The target was the anti-sigma factor antagonist from Mycobacteriaceae.

Target sequence (residues cited without a prefix): MNAGDSMLRAITKRTGSAVLLSVSGEIDASNVRIWRQLVREAARAAAAPGPLVIDINGLDFMAVCAFRVLVEAAEHCRGEGIELRLVSSQPIVARIIAAARLKAELPLYPHVKAALHEHLCTGAAEPSAKGPTSPAPRSRWPHW

Starting antibody Fv (heavy chain H: and light chain L:, each numbered sequentially): VH: QVQLQESGPGLVKPSQTLSLTCSFSGFSLNELFVLVGWIRQPSGKGLEWLAYIFLGELISYNPSLKSRLTISKDTSKNQVSLKITSVTAADTAVYFCARSEEEVLAYWGQGTLVTVSS VL: DIQMTQSTSSLSASVGDRVTITCRASQRISSRLAWYQQKPGKAVKLLIYYASSLQSGVPSRFSGSGSGTDYTLTISSLQQEDFATYFCQQYYSRYSTFGQGTKLEIK

Modelled complex:
Amino acid sequence: MNAGDSMLRAITKRTGSAVLLSVSGEIDASNVRIWRQLVREAARAAAAPGPLVIDINGLDFMAVCAFRVLVEAAEHCRGEGIELRLVSSQPIVARIIAAARLKAELPLYPHVKAALHEHLCTGAAEPSAKGPTSPAPRSRWPHW
Amino acid sequence: QVQLQESGPGLVKPSQTLSLTCSFSGFSLNELFVLVGWIRQPSGKGLEWLAYIFLGELISYNPSLKSRLTISKDTSKNQVSLKITSVTAADTAVYFCARSEEEVLAYWGQGTLVTVSS
Amino acid sequence: DIQMTQSTSSLSASVGDRVTITCRASQRISSRLAWYQQKPGKAVKLLIYYASSLQSGVPSRFSGSGSGTDYTLTISSLQQEDFATYFCQQYYSRYSTFGQGTKLEIK
Repeated sequence: MNAGDSMLRAITKRTGSAVLLSVSGEIDASNVRIWRQLVREAARAAAAPGPLVIDINGLDFMAVCAFRVLVEAAEHCRGEGIELRLVSSQPIVARIIAAARLKAELPLYPHVKAALHEHLCTGAAEPSAKGPTSPAPRSRWPHW
Repeated sequence: QVQLQESGPGLVKPSQTLSLTCSFSGFSLNELFVLVGWIRQPSGKGLEWLAYIFLGELISYNPSLKSRLTISKDTSKNQVSLKITSVTAADTAVYFCARSEEEVLAYWGQGTLVTVSS
Repeated sequence: DIQMTQSTSSLSASVGDRVTITCRASQRISSRLAWYQQKPGKAVKLLIYYASSLQSGVPSRFSGSGSGTDYTLTISSLQQEDFATYFCQQYYSRYSTFGQGTKLEIK
């Protein structure tokens, strides 16, 4: 337990060529190295055509440096024939993606089911449904 | 009032590095949804974006020029700079810096002409 | 890269004319399209964003339309000050690109 470090929890699931990374807690400069490792490991586990689905609905906060990790991962996945898909229903995420001109690079979906719909066809194993814990009292997303 | 102004060398010899500075006021690079970028226009031709920085952290480069471009910031001086290495006559252009209002470039500098000539 | 094509490089018109300038994207851009006006010796001016939204301070004779890959800028009654070069820009991708420009000249 690292005093002062932000808490980040992750669950990774695989279904065929697709990988789902679900995270909860917070991501900032104190733990962005862990975030990068989690994302890189999920990307290595995916196979073309993917997708690599990253669900951030469980996050209370995500710093801009953590978005940089997603941009880097999307570029790498594109080179491997894998589509990275981001899941968030929070309006601030959509606004950041639009303002940063990332709509083409980080396709955004409101729910995991939407992000997986087009590529979880016949024969796919049923995903195990373990949602991240969402702490109710932290609403720092609008602050930035 | 948001204002941006480009400064550059005017004349650069081929193979040298072109250095440009955008000095701005009325905003900070760390403000939400702020993007500052560089665009150039060769004489009689269209506009070509070169690079931008978003929220002082997220950098994008034009992929056809990426190996020659470096964008950097100096937050304390309210400046964003661009370097272009190994210039040729094809880099002769008016260079603009601009700032977004959300998704679009609403504020532009007046531009600075850079000529690459022997 | 998403290429933006303005098929007309120059266009002649008279004051009072209705003028339409077109722009096509090489793929869908979700209406992330802006129009700019450029006059010699003057700063570039944003006219239209989100394909059809008018920027504050821009006269109502300017309008934008389109979706998907095909977009237009319309000037409903051309004024003397509207003779300029007009550029479209996509800002859907991080690798933003501009059209080649359409120069609007006096007939």

All structures and outcomes below were predicted by computation, and none was checked by experiment.

Step 1 changed H:leucine 32 to proline in CDR-H1, and the computed result was much tighter binding. The leucine had rested against Trp144, whereas the proline made no lasting contact with the target, so the contacts did not explain the gain. Proline restricts the backbone and may have steadied the loop. This variant became the reference, the design on which further edits were made and judged.

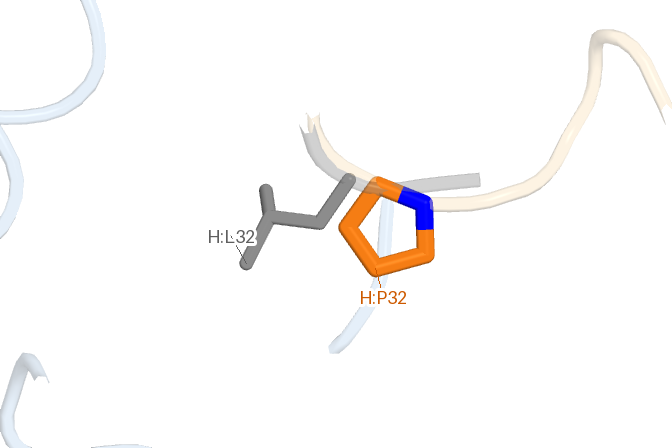
H:leucine 32 to proline, with the old side chain gray and the new one orange; target residues, blue in close-ups, were too distant to draw here. The close-ups each come from a single predicted structure, whose polar contacts are dashed; the discussion ignores those that don't recur across predictions.

Step 2 changed H:glutamate 57 to proline, H:leucine 58 to histidine and L:arginine 28 to histidine. In the prediction, this mutant looked like a large setback. In CDR-H2, H:Glu57 had formed a salt bridge with Arg68, and H:Leu58 had lain against Val64, Phe67 and Arg68, while L:Arg28 had only grazed Ala124. The variant could not be placed reliably, so disruption of the CDR-H2 contacts was only a plausible cause. The reference was kept.

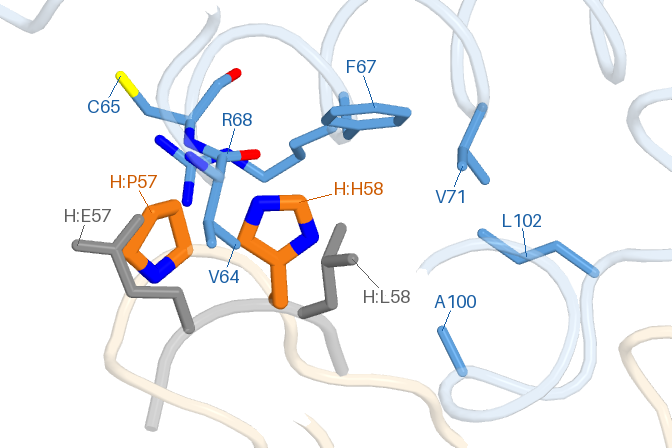
H:leucine 58 to histidine and H:glutamate 57 to proline, overlaid on the earlier pose beside Val64, Phe67 and Arg68.

Step 3 modified the binder through H:leucine 55 to phenylalanine, H:glutamate 102 to aspartate and L:arginine 32 to aspartate, and its predicted affinity rose. H:Phe55 retained the contacts with Val64 and Trp144, and H:Asp102 remained peripheral. In CDR-L1, L:Arg32 had held a positive charge beside the positive Lys103, whereas L:Asp32 formed a salt bridge with it. Turning repulsion into attraction probably helped, although that edit was never isolated. All three were carried forward.

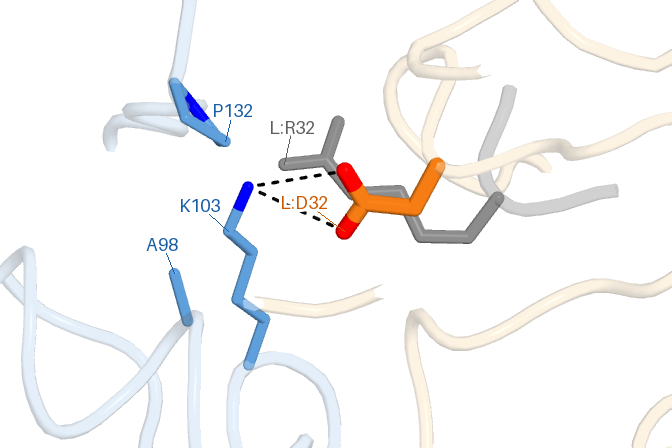
L:arginine 32 to aspartate, with Ala98, Lys103 and Pro132.

Step 4 changed H:phenylalanine 55 to tryptophan and L:arginine 94 to phenylalanine, for which weaker binding was computed. In CDR-L3, L:Arg94 had made backbone hydrogen bonds to Arg101 and Glu105. The binder now sat differently, with L:Phe94 against residues including Arg40 and His76, and H:Trp55 against Ala10, Thr12 and Leu38. Either new ring may have fitted the original site poorly. Neither edit was retained.

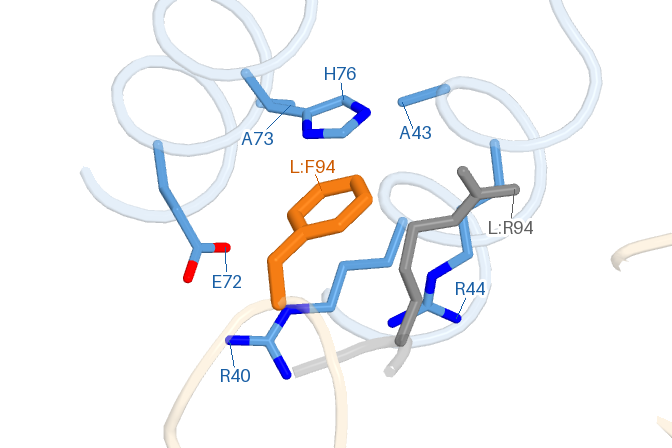
L:arginine 94 to phenylalanine, overlaid in the new pose near Arg40, Arg44, Glu72 and His76.

Step 5 changed H:leucine 35 to isoleucine in CDR-H1, and the modelled mutant looked like a weaker binder. Both side chains touched Arg101, leaving no clear explanation in the contacts. Isoleucine branches closer to the backbone and may have been harder to accommodate. The leucine stayed.

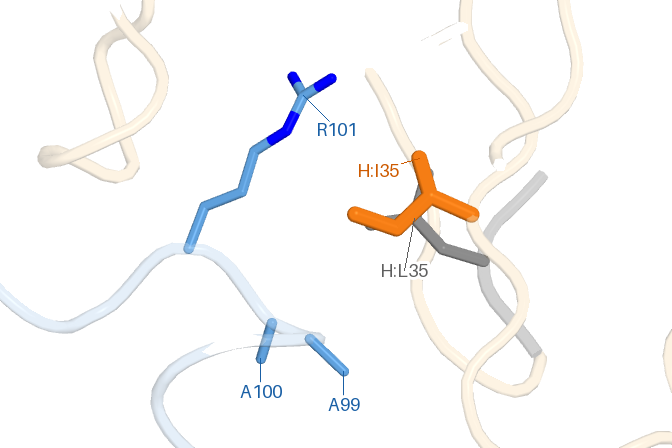
H:leucine 35 to isoleucine, with Ala99, Ala100 and Arg101.

Step 6 altered H:glutamate 103 to methionine, L:serine 30 to methionine and L:serine 93 to tryptophan, and predicted affinity fell sharply. H:Glu103 had contacted Ala98 and made a backbone hydrogen bond to Arg101, while L:Ser93 had hydrogen-bonded to Glu105. In a different pose, H:Met103 and L:Trp93 both lay against Arg40 and its surroundings, and L:Met30 found no steady partner. Replacing polar residues with hydrophobic ones may have spoiled the match to the original, charged patch. The edits were discarded.

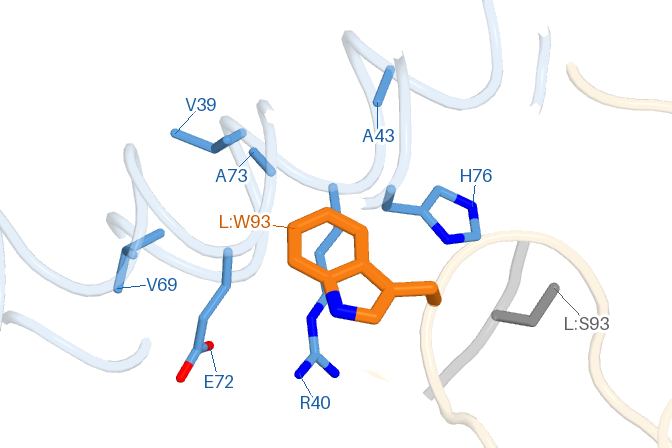
L:serine 93 to tryptophan, overlaid in the new pose near Arg40, Glu72, Ala73 and His76.

Step 7 changed H:phenylalanine 33 to leucine, H:phenylalanine 54 to leucine and H:glycine 56 to glutamate. The calculation gave tighter binding. H:Leu33 kept Arg95, Ile96 and Ala99 as partners but exchanged Ile92 for Trp144. H:Leu54 still covered Ala99 and Ala100, and H:Glu56, like the glycine, had no stable contact.

The pose shifted, bringing H:Pro32 against Trp144, H:Glu57 against Cys65 and H:Leu58 against Val64, at the cost of contacts including a hydrogen bond from H:Tyr52 to Ala100. The smaller leucines may have let the heavy chain settle better on the target's helices. The three edits entered the reference together.

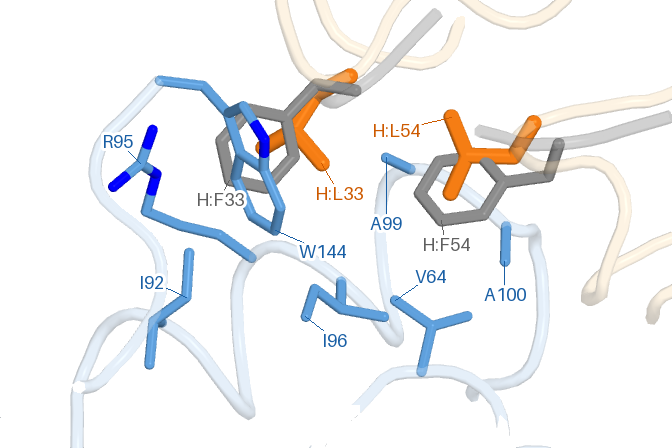
H:phenylalanine 33 to leucine and H:phenylalanine 54 to leucine, with Arg95, Ile96, Ala99, Ala100 and Trp144.

Step 8 changed H:phenylalanine 55 to tyrosine, H:glutamate 103 to tryptophan and L:arginine 94 to glutamate. As modelled, the mutant looked far poorer. H:Glu103 had by now acquired a salt bridge with Lys103, which tryptophan could not supply. The binder adopted another pose, with H:Trp103 and L:Glu94 at the target's tail, from Pro142 to Trp144, and H:Tyr55 on Ala99 and Ala100. Replacing two partners of Arg101 at once may have loosened the hold on its loop. The reference stood.

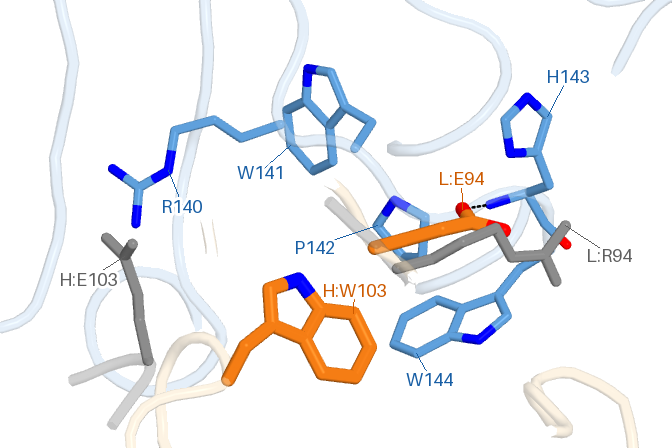
L:arginine 94 to glutamate and H:glutamate 103 to tryptophan, overlaid in the new pose near Pro142, His143 and Trp144.

Step 9 modified CDR-H2 through H:phenylalanine 55 to leucine and H:leucine 58 to glutamine, and expected affinity dropped steeply. The old pair had covered Val64, Phe67 and Trp144. In a shifted pose, H:Leu55 had no steady partner and H:Gln58 merely brushed the surface. Leucine at H:55 had reached Val64 in earlier designs, which cast suspicion on the polar glutamine without proving it responsible. Both edits were dropped.

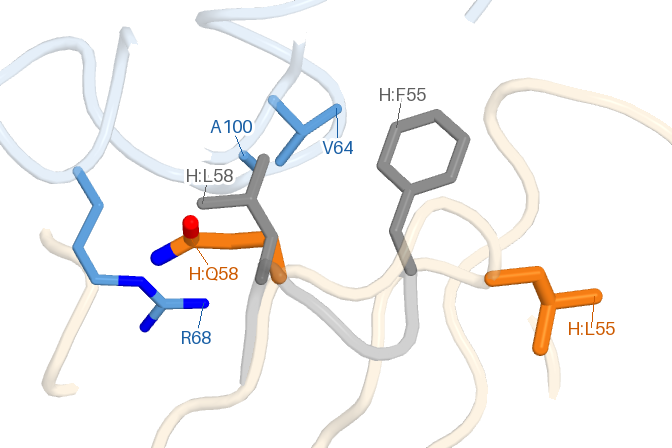
H:leucine 58 to glutamine and H:phenylalanine 55 to leucine, overlaid in the new pose with Val64, Arg68 and Ala100.

Step 10 combined H:proline 32 to alanine with H:leucine 35 to isoleucine, and binding was computed to be much weaker. The alanine lost the proline's contact with Trp144. H:Ile35 still met Arg101, but H:Leu54 parted from Ala99 and L:Ser96 from Arg101. Either a looser loop or the altered branching could have contributed, and the reference was unchanged.

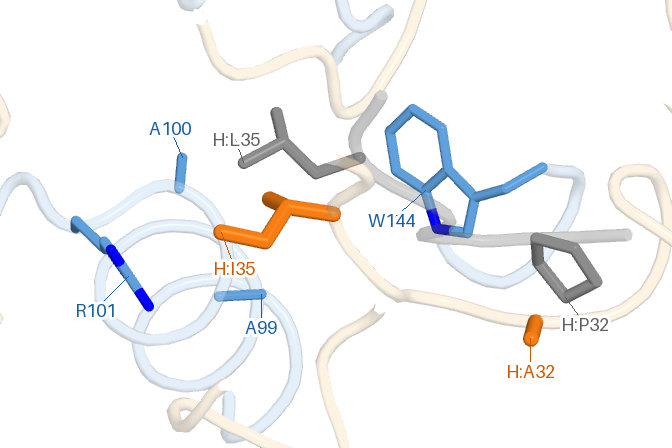
H:leucine 35 to isoleucine and H:proline 32 to alanine, with Ala99, Ala100, Arg101 and Trp144.

Step 11 changed H:leucine 35 to isoleucine alone, and in the prediction this looked like a large loss. The isoleucine reached Ala99 and Ala100 as well as Arg101, and L:Arg94 gained a salt bridge with Glu75. However, H:Leu54 and L:Ser96 lost the same contacts as in step 10, and H:Glu57 left Val64. Isoleucine thus appeared to disturb the surrounding fit even with the proline present, and it was not adopted.

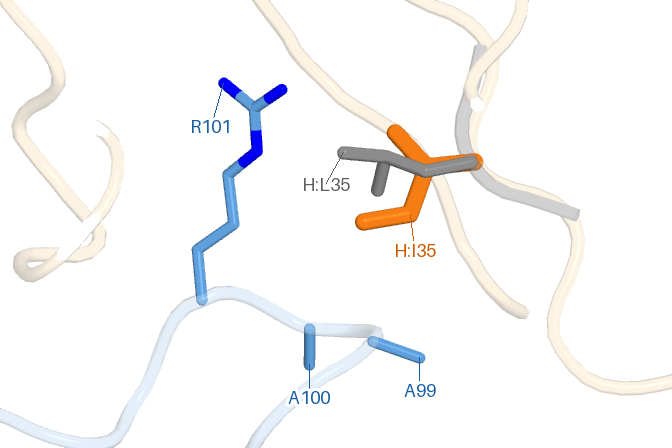
H:leucine 35 to isoleucine, overlaid in the new pose with Ala99, Ala100 and Arg101.

Step 12 altered CDR-H3 through H:glutamate 101 to histidine and H:leucine 105 to aspartate, and predicted affinity increased. Neither residue at H:101 engaged the target steadily. H:Leu105 had scarcely reached the target's Arg101, whereas H:Asp105 formed a salt bridge with it, although L:Ser96 stopped packing against that arginine. The new charge pair was the likelier source of the gain, but the edits were not separated. Both were carried forward.

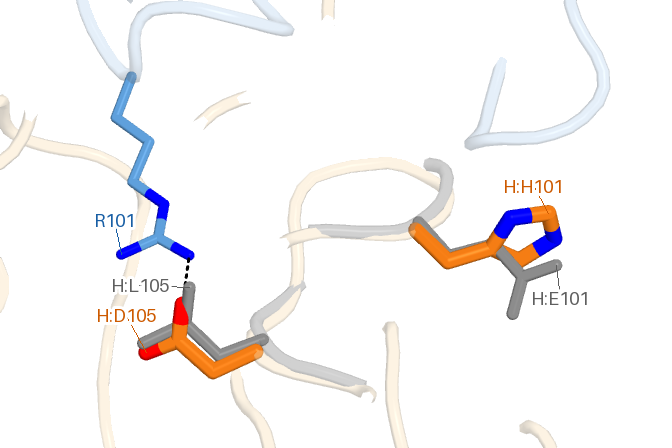
H:leucine 105 to aspartate and H:glutamate 101 to histidine, overlaid in the new pose with the target's Arg101.

Step 13 changed L:tyrosine 95 to lysine in CDR-L3, and the computed binding weakened. The tyrosine had hydrogen-bonded to Glu75. Despite its complementary charge, the lysine did not pair with that glutamate and only skimmed Glu105. H:Tyr52 switched its hydrogen bond from Arg101 to Ala100, while L:Ser93 and L:Ser96 lost theirs to Glu105 and Arg101. The rigid ring may have helped to organize this network, and the tyrosine was kept.

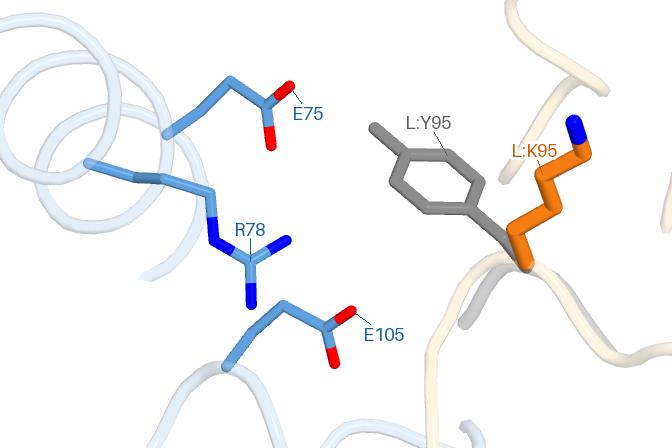
L:tyrosine 95 to lysine, with Glu75, Arg78 and Glu105.

Step 14 changed L:serine 93 to histidine, and the modelled mutant looked much worse. The histidine preserved the hydrogen bond to Glu105 and added packing on Ala104 and Glu105. Yet the backbone hydrogen bond between L:Tyr92 and Lys103 disappeared, as did the bond from L:Ser96 to Arg101. The larger side chain probably pushed CDR-L3 out of alignment. The serine remained.

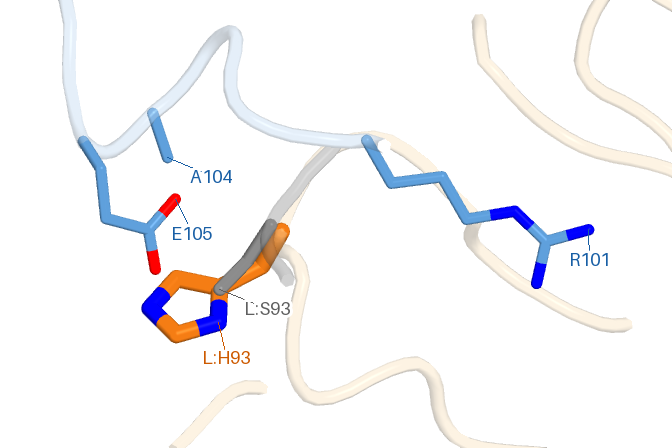
L:serine 93 to histidine, with Arg101, Ala104 and Glu105.

The best design was the reference from step 12, which carried the edits of steps 1, 3, 7 and 12. Its interface was modelled with confidence, and it was predicted to bind far better than the starting antibody.

Final sequence: VH: QVQLQESGPGLVKPSQTLSLTCSFSGFSLNEPLVLVGWIRQPSGKGLEWLAYILFEELISYNPSLKSRLTISKDTSKNQVSLKITSVTAADTAVYFCARSHDEVDAYWGQGTLVTVSS VL: DIQMTQSTSSLSASVGDRVTITCRASQRISSDLAWYQQKPGKAVKLLIYYASSLQSGVPSRFSGSGSGTDYTLTISSLQQEDFATYFCQQYYSRYSTFGQGTKLEIK

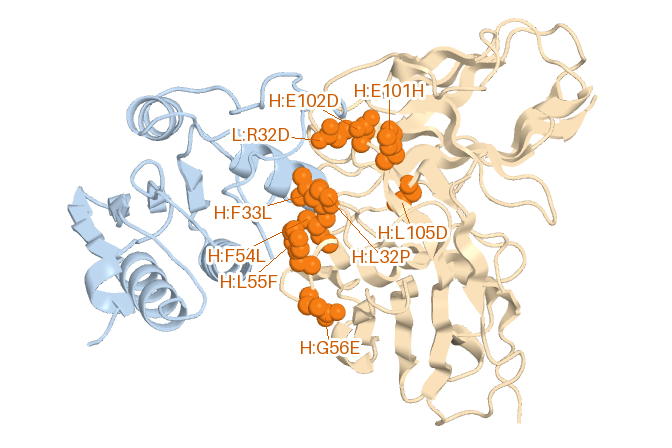
The whole final complex, with the target pale blue, the binder pale orange and side chains that differ from the start as orange spheres.

The predictions favored a binder that met the target's loop from Arg101 to Glu105 with complementary charge and backbone hydrogen bonds. Acidic side chains suited H:105, facing Arg101, and H:103 and L:32, facing Lys103. In CDR-L3, L:Tyr92 and L:Arg94 paired with the target's backbone, small serines at L:93 and L:96 bonded to Glu105 and Arg101, and L:Tyr95 reached Glu75. On the helices, the preference was for moderately sized hydrophobic groups: leucines at H:33 and H:54 over the stretch from Arg95 to Ala100, and H:Phe55 and H:Leu58 around Val64 and Phe67. Proline was favored at H:32, and leucine at H:35.

Single edits argued against isoleucine at H:35, histidine at L:93 and lysine at L:95. Combined edits argued, less specifically, against polar residues at H:58, proline at H:57 and replacement of H:Glu103 or L:Arg94. Extra contacts at one position did not improve predicted binding when they came at the expense of the neighboring fit.